How do you grip a protein surface where exposed hydrophobic side chains are interspersed with charges and backbone groups that would otherwise bond to water? That was the problem posed by this site on a carbonic anhydrase from leotiomyceta.

The target sequence: MAPVPYETLLEQTHNPPPTIAEQVALGRVFETTLVITCVDFRLNPDQFLQTKPEDQILISRNPAGRVAPALQEVMLFDVFLGLKSVIVIHHTDCGGSQFKDADIREAHKCRLPDHSEIDNMVFGAFDNVEQSVRDDLHILKTSPYVPKRIADQCFGFVYDIKTGLLTPVDYNNHA

The starting design, a helical minibinder of 72 residues: MTEEEIRNVQNGLAKMRERLAMYEREKRDYIEEHAGKAGSEDYNFMVGYYELLIEGARDWIALYERKLAEAQ

Co-folded model of the target and the binder:
Amino acid sequence: MAPVPYETLLEQTHNPPPTIAEQVALGRVFETTLVITCVDFRLNPDQFLQTKPEDQILISRNPAGRVAPALQEVMLFDVFLGLKSVIVIHHTDCGGSQFKDADIREAHKCRLPDHSEIDNMVFGAFDNVEQSVRDDLHILKTSPYVPKRIADQCFGFVYDIKTGLLTPVDYNNHA
Amino acid sequence: MTEEEIRNVQNGLAKMRERLAMYEREKRDYIEEHAGKAGSEDYNFMVGYYELLIEGARDWIALYERKLAEAQ
């Protein structure tokens, strides 16, 4: 595969977004939504969510789109960016369903036998994509680090990579 | 600034003042509901969290107030 031409990337014309001072002059108040989703390069979240700057959508990406590694972002964005809501999006055919955390730990323990901290590492593997969304919604709704105001505005979806459809996951139907 | 721009900033300031009042209410409600746990790690964390929200909202209000003052 040919590399992306560096000079072509540098030739792009950019219309600068408004500064914070310019946003204040427009009377805009930060009222943001955080989307947590997978790093999979087949996903284009700005495209399938059809985001516009006025929507104030923050997109955070990590392997498998897990909430636990993103909790610090929830706390930060609430204080600084007026966080209103969190949306968790996991997707079909995710690499996170193809391994077990234990397999990753074992592979590295063989190389690093003196590093017992590996036993406590979490890599985000899951068996069922809908349940992985429910598990992550549960973290958001029960964490002491998430105020009730935000916990009540957390929603989850499964993105079907073949069809491009987002299907809501019902948290309240599990026991 | 134009009259429209002044009005926009006044609306943003009003919204931020409402947000500050909301955070102050949330802190008060938390303290009242959890008074029996005062001094615990979770309690101290949440009180400090509400204090950060309040401080941040006041900083934003100051930015809007400065912008309006520059228009005079």

Nothing here was measured: the structures were predicted, and every binding outcome was inferred from them. Each round modified the incumbent, meaning the best design up to that point.

Round 1 replaced Y with W at position 64, and predicted binding stayed about the same. The tyrosine, on binder helix 2, had rested against target V24 and hydrogen bonded to the R28 backbone. Tryptophan bonded to the target's V24 backbone instead and spread across G27, R28 and V29, but binder V9 lost target A25 and binder W60 lost target I20. The gains and losses may have cancelled, and tyrosine stayed.

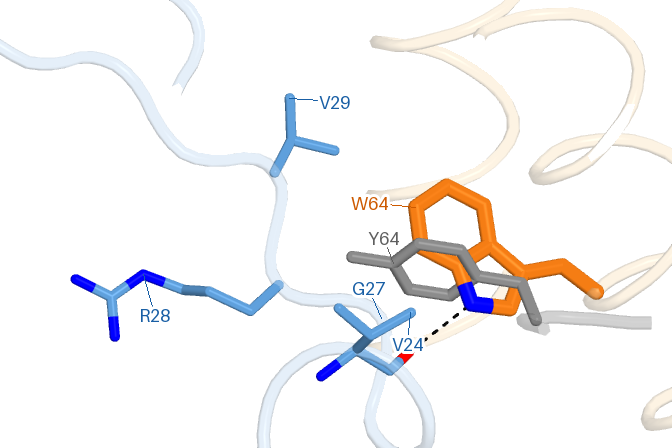
Y to W at position 64 beside target V24, G27, R28 and V29, with the old side chain gray, the new one orange and target residues blue. Here and below, any dashes link polar atoms that lie close in one sampled model; the description keeps to bonds found in a majority of the models.

In round 2, G to L at position 12 was predicted to impair binding severely. This helix 1 glycine had only grazed target G27 and V29, and with leucine the binder could not be placed reliably. Probably the helix passed too close to the target loop to admit a bulky side chain.

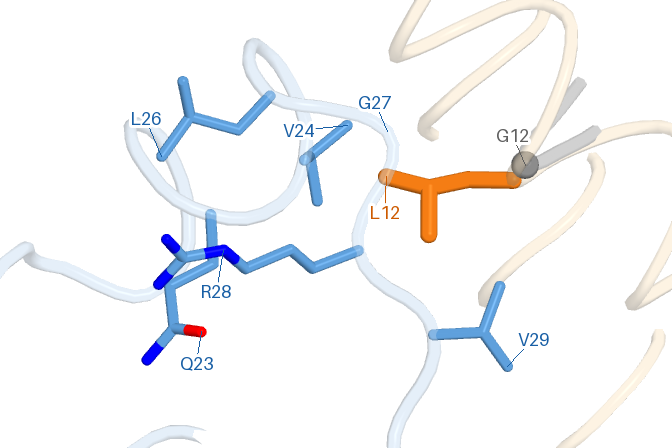
G to L at position 12, overlaid on the earlier pose, near target V24, L26, G27 and V29.

Round 3, Y to F at position 50, improved predicted binding. The helix 2 tyrosine had hardly reached target P147, whereas phenylalanine settled against it, and binder D42 gained contact with target Y145. Removing the hydroxyl plausibly made the ring a better neighbour for nonpolar proline. This became the incumbent.

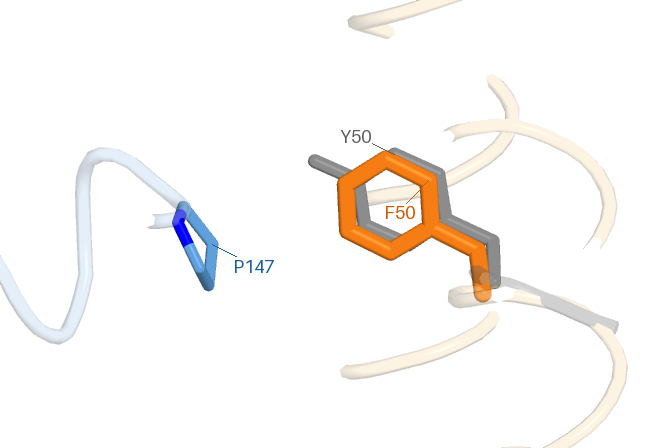
Y to F at position 50, beside target P147.

L to R at position 53, in round 4, was predicted to impair binding greatly. Leucine had extended from helix 2 onto target D78 and V79, and the arginine variant had no dependable binding mode. A nearby aspartate makes arginine tempting, but a long, charged side chain may have been hard to fit where leucine sat.

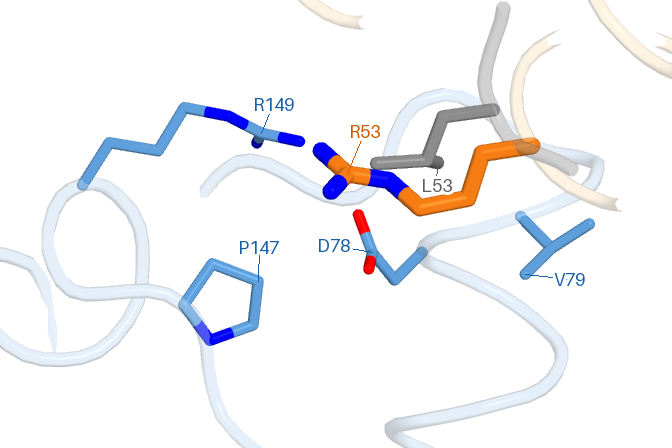
L to R at position 53, with target D78, V79, P147 and R149.

Round 5 tried F to H at position 45, and predicted binding fell sharply. Phenylalanine, early in helix 2, had lain against target M75 and Y145; histidine left the complex uncertain. Its smaller, more polar ring was presumably a poor substitute on that hydrophobic patch.

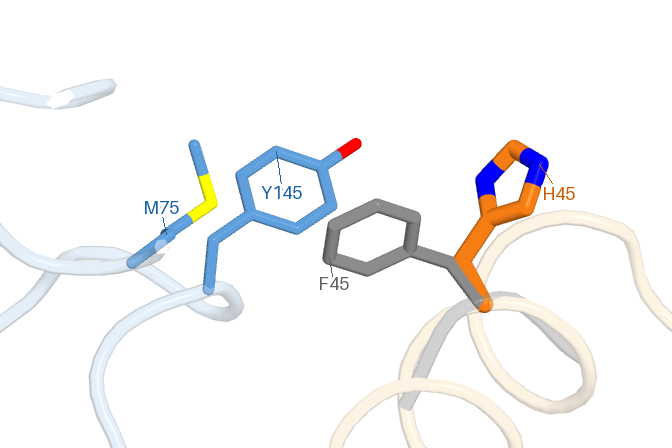
F to H at position 45, overlaid on the earlier pose, with target M75 and Y145.

K to V at position 15 followed in round 6 and strongly impaired modelled binding. The helix 1 lysine had leaned on target V29, and no convincing arrangement emerged with valine. Lysine's long carbon chain can serve as a packing surface, so valine's shorter reach, or its lower helix propensity, could have been responsible.

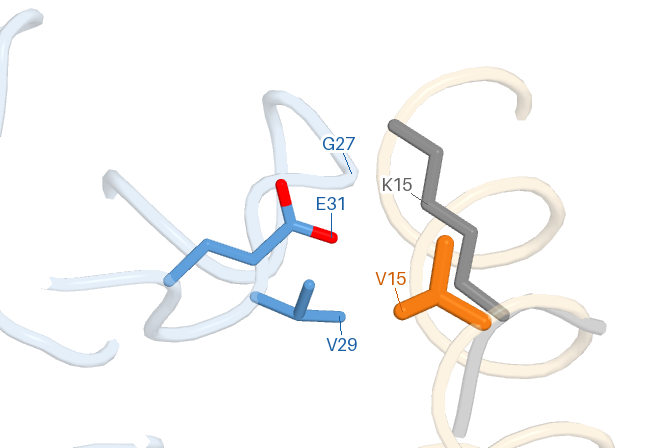
K to V at position 15, overlaid on the earlier pose, with target G27, V29 and E31.

Round 7, L to F at position 53, was predicted to impair binding badly. Leucine's fit against target D78 and V79 gave way to an unreliable placement. Since phenylalanine and arginine had both fared poorly, size and shape seemed to matter here beyond hydrophobicity alone.

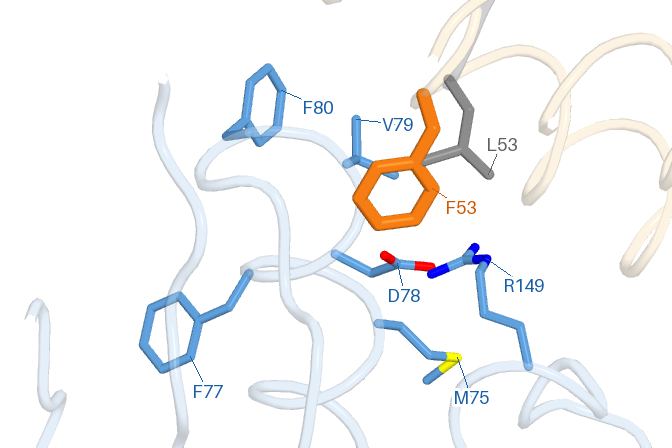
L to F at position 53, overlaid on the earlier pose, near target M75, D78, V79 and F80.

Round 8 combined R to N at position 19, F to Y at position 45 and Y to P at position 49, which together greatly impaired predicted binding. Binder R19 had bonded to the target's F30 backbone and paired with its E31, while binder F45 had covered target M75 and Y145. Binder Y49 had contacted target M75, D78, V79 and P147, with a hydrogen bond to D78. No trustworthy complex remained. Proline within helix 2 was an obvious suspect, but the effects could not be separated.

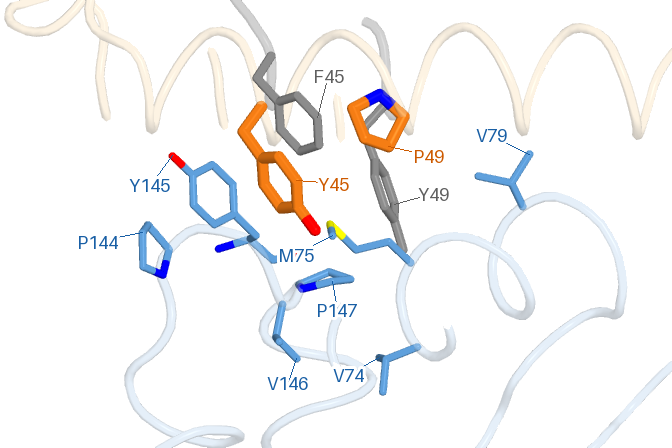
Y to P at position 49 and F to Y at position 45, overlaid on the earlier pose, near target M75, V79, Y145 and P147.

With Y to V at position 49 alone, round 9 brought a large drop in predicted binding. The binder had no well-defined position on the target. Valine could not supply the hydrogen bond to target D78 and was probably too short to span M75, V79 and P147. The round 3 design remained the incumbent.

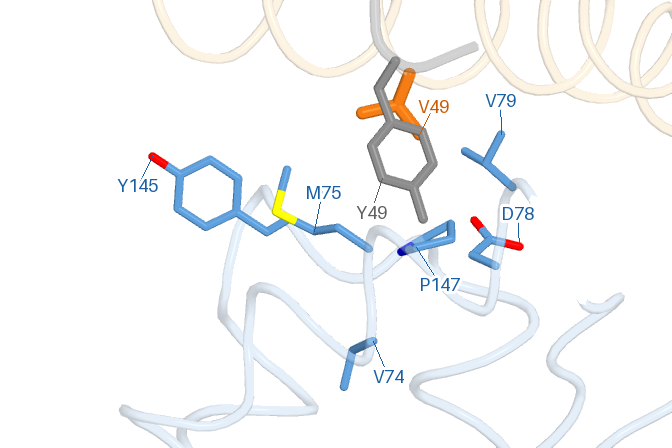
Y to V at position 49, near target M75, D78, V79 and P147.

In round 10, G to M at position 56 was predicted to improve binding. This helix 2 glycine had made no lasting contact, but methionine reached target F80, and binder W60 picked up target V24. The flexible hydrophobic chain apparently filled vacant space, which position 12 had seemed to lack. The replacement was carried forward.

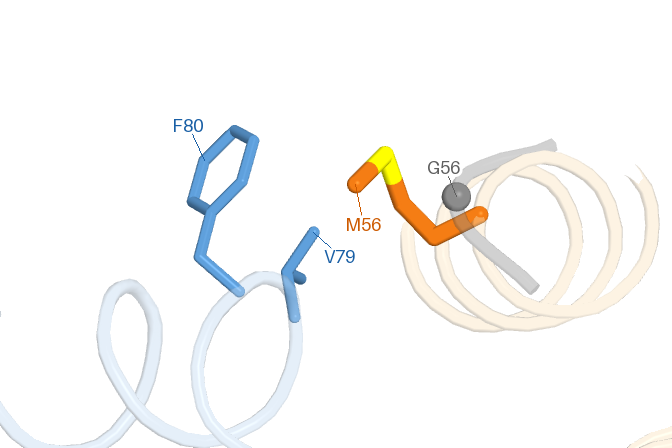
G to M at position 56, with target V79 and F80.

Round 11 made the replacement W to Q at position 60, and modelled binding improved. Tryptophan had sat against target V24 and F30; glutamine kept V24 and hydrogen bonded to the target's R28 backbone. Elsewhere, binder E5 and V9 met target L26 and binder M56 reached target V79, while binder L63 lost target V24. A slimmer side chain on helix 2 may have satisfied the loop backbone while letting its neighbours resettle. The incumbent now included Q60.

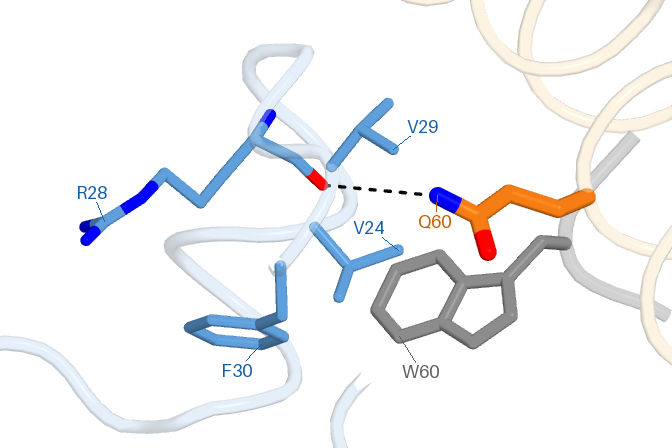
W to Q at position 60, with target V24, R28, V29 and F30.

Round 12 brought N to Q at position 8, Q to E at position 10 and S to T at position 40, leaving predicted binding essentially unchanged. On helix 1, position 8 only brushed target L26 and G27 with either amide. Position 10 and loop position 40 had no consistent target contact before or after. None was kept.

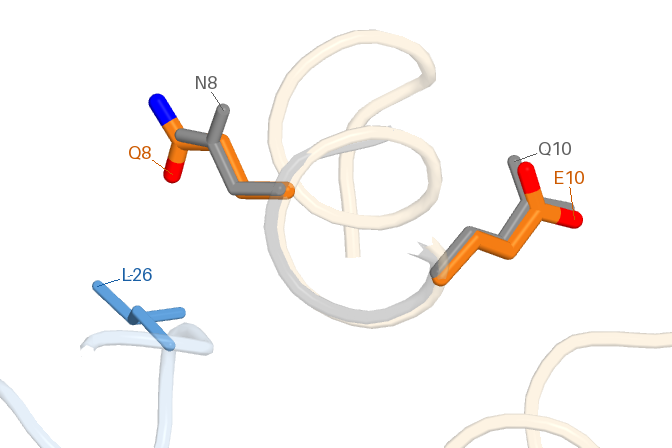
N to Q at position 8 and Q to E at position 10, with target L26.

L to W at position 52, in round 13, was predicted to impair binding heavily. Both side chains reached from helix 2 to target V79, but the surroundings changed: binder D42 lost its hydrogen bond and packing with target Y145, and binder F45 lost target M75. A new salt bridge from binder K15 to target E31 and a hydrogen bond from binder Y49 to target R149 did not compensate. The bulkier ring may have shifted the helix.

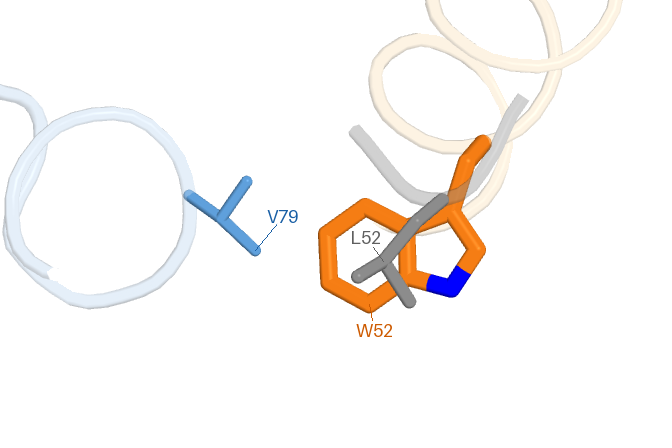
L to W at position 52, beside target V79.

Round 14 tested N to Q at position 8 by itself, with no appreciable effect on predicted binding. The longer amide still merely skimmed target L26 and G27, and the incumbent stood.

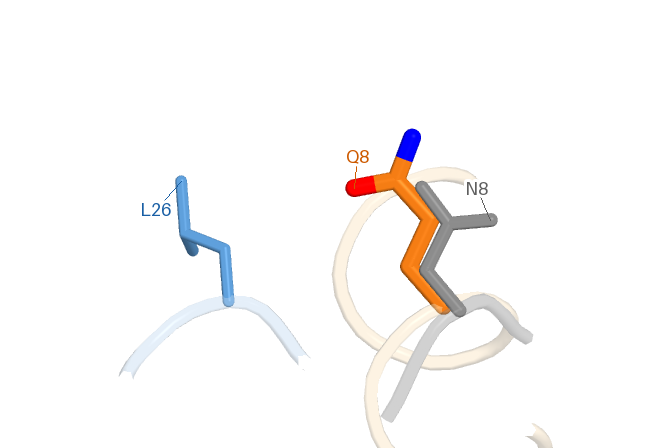
N to Q at position 8, beside target L26.

In round 15, R to Q at position 25, K to L at position 27 and D to E at position 59 were together predicted to improve binding, and all were kept. Neither the helix 1 pair nor position 59 on helix 2 steadily touched the target, before or after. The contacts did not explain the gain, and no single replacement could be credited.

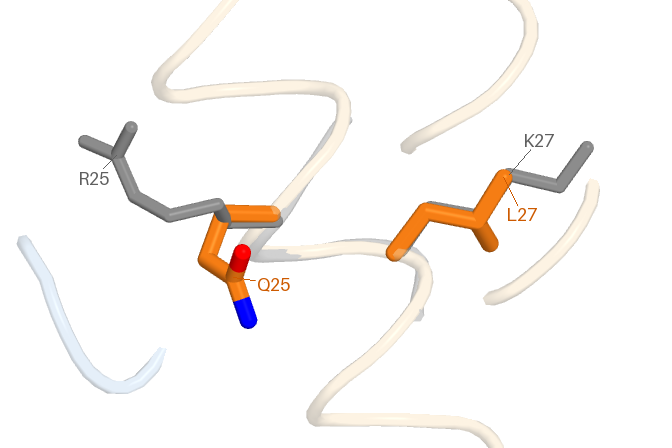
R to Q at position 25 and K to L at position 27, with no target residue near enough to draw.

Round 16, Y to D at position 49, impaired predicted binding by a wide margin. Tyrosine's broad packing and its hydrogen bond to target D78 were exchanged for a negative charge beside that same aspartate. Binder D42 also let go of target Y145, although binder K15 paired with target E31 and binder Y23 met target R149. Repulsion likely contributed, but the valine result suggested that losing tyrosine was costly in itself.

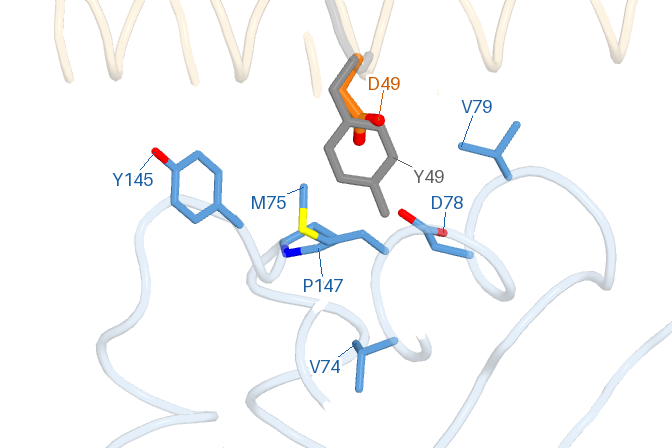
Y to D at position 49, near target M75, D78, V79 and P147.

The best design overall was the round 15 incumbent, carrying Q25, L27, F50, M56, E59 and Q60. It had a confidently modelled interface and was predicted to bind far better than the start.

Its sequence: MTEEEIRNVQNGLAKMRERLAMYEQELRDYIEEHAGKAGSEDYNFMVGYFELLIEMAREQIALYERKLAEAQ

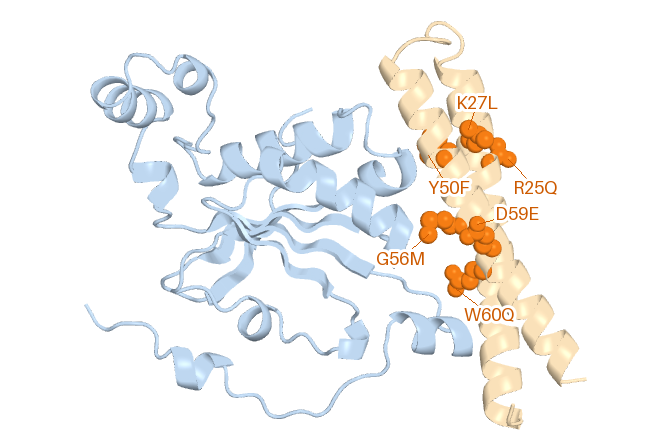
The whole final complex, with the target pale blue, the binder pale orange and side chains that differ from the start as orange spheres.

For this target, the predictions favored a closely fitted hydrophobic face on binder helix 2. That meant phenylalanine at 45 against target M75 and Y145, tyrosine at 49 bonded to target D78, phenylalanine at 50 on target P147, leucines at 52 and 53 over target V79, and methionine at 56 reaching target F80. Around that face, the favored design used polar groups: binder Q60, Y64 and R19 bonded to target backbone, binder D42 to target Y145, and binder E26 paired with target R149. Near target V29, the predictions preferred tiny glycine at binder position 12 and long lysine at 15. They argued against extra bulk at 12, 52 or 53, valine at 15, histidine at 45, and a short or acidic side chain at 49.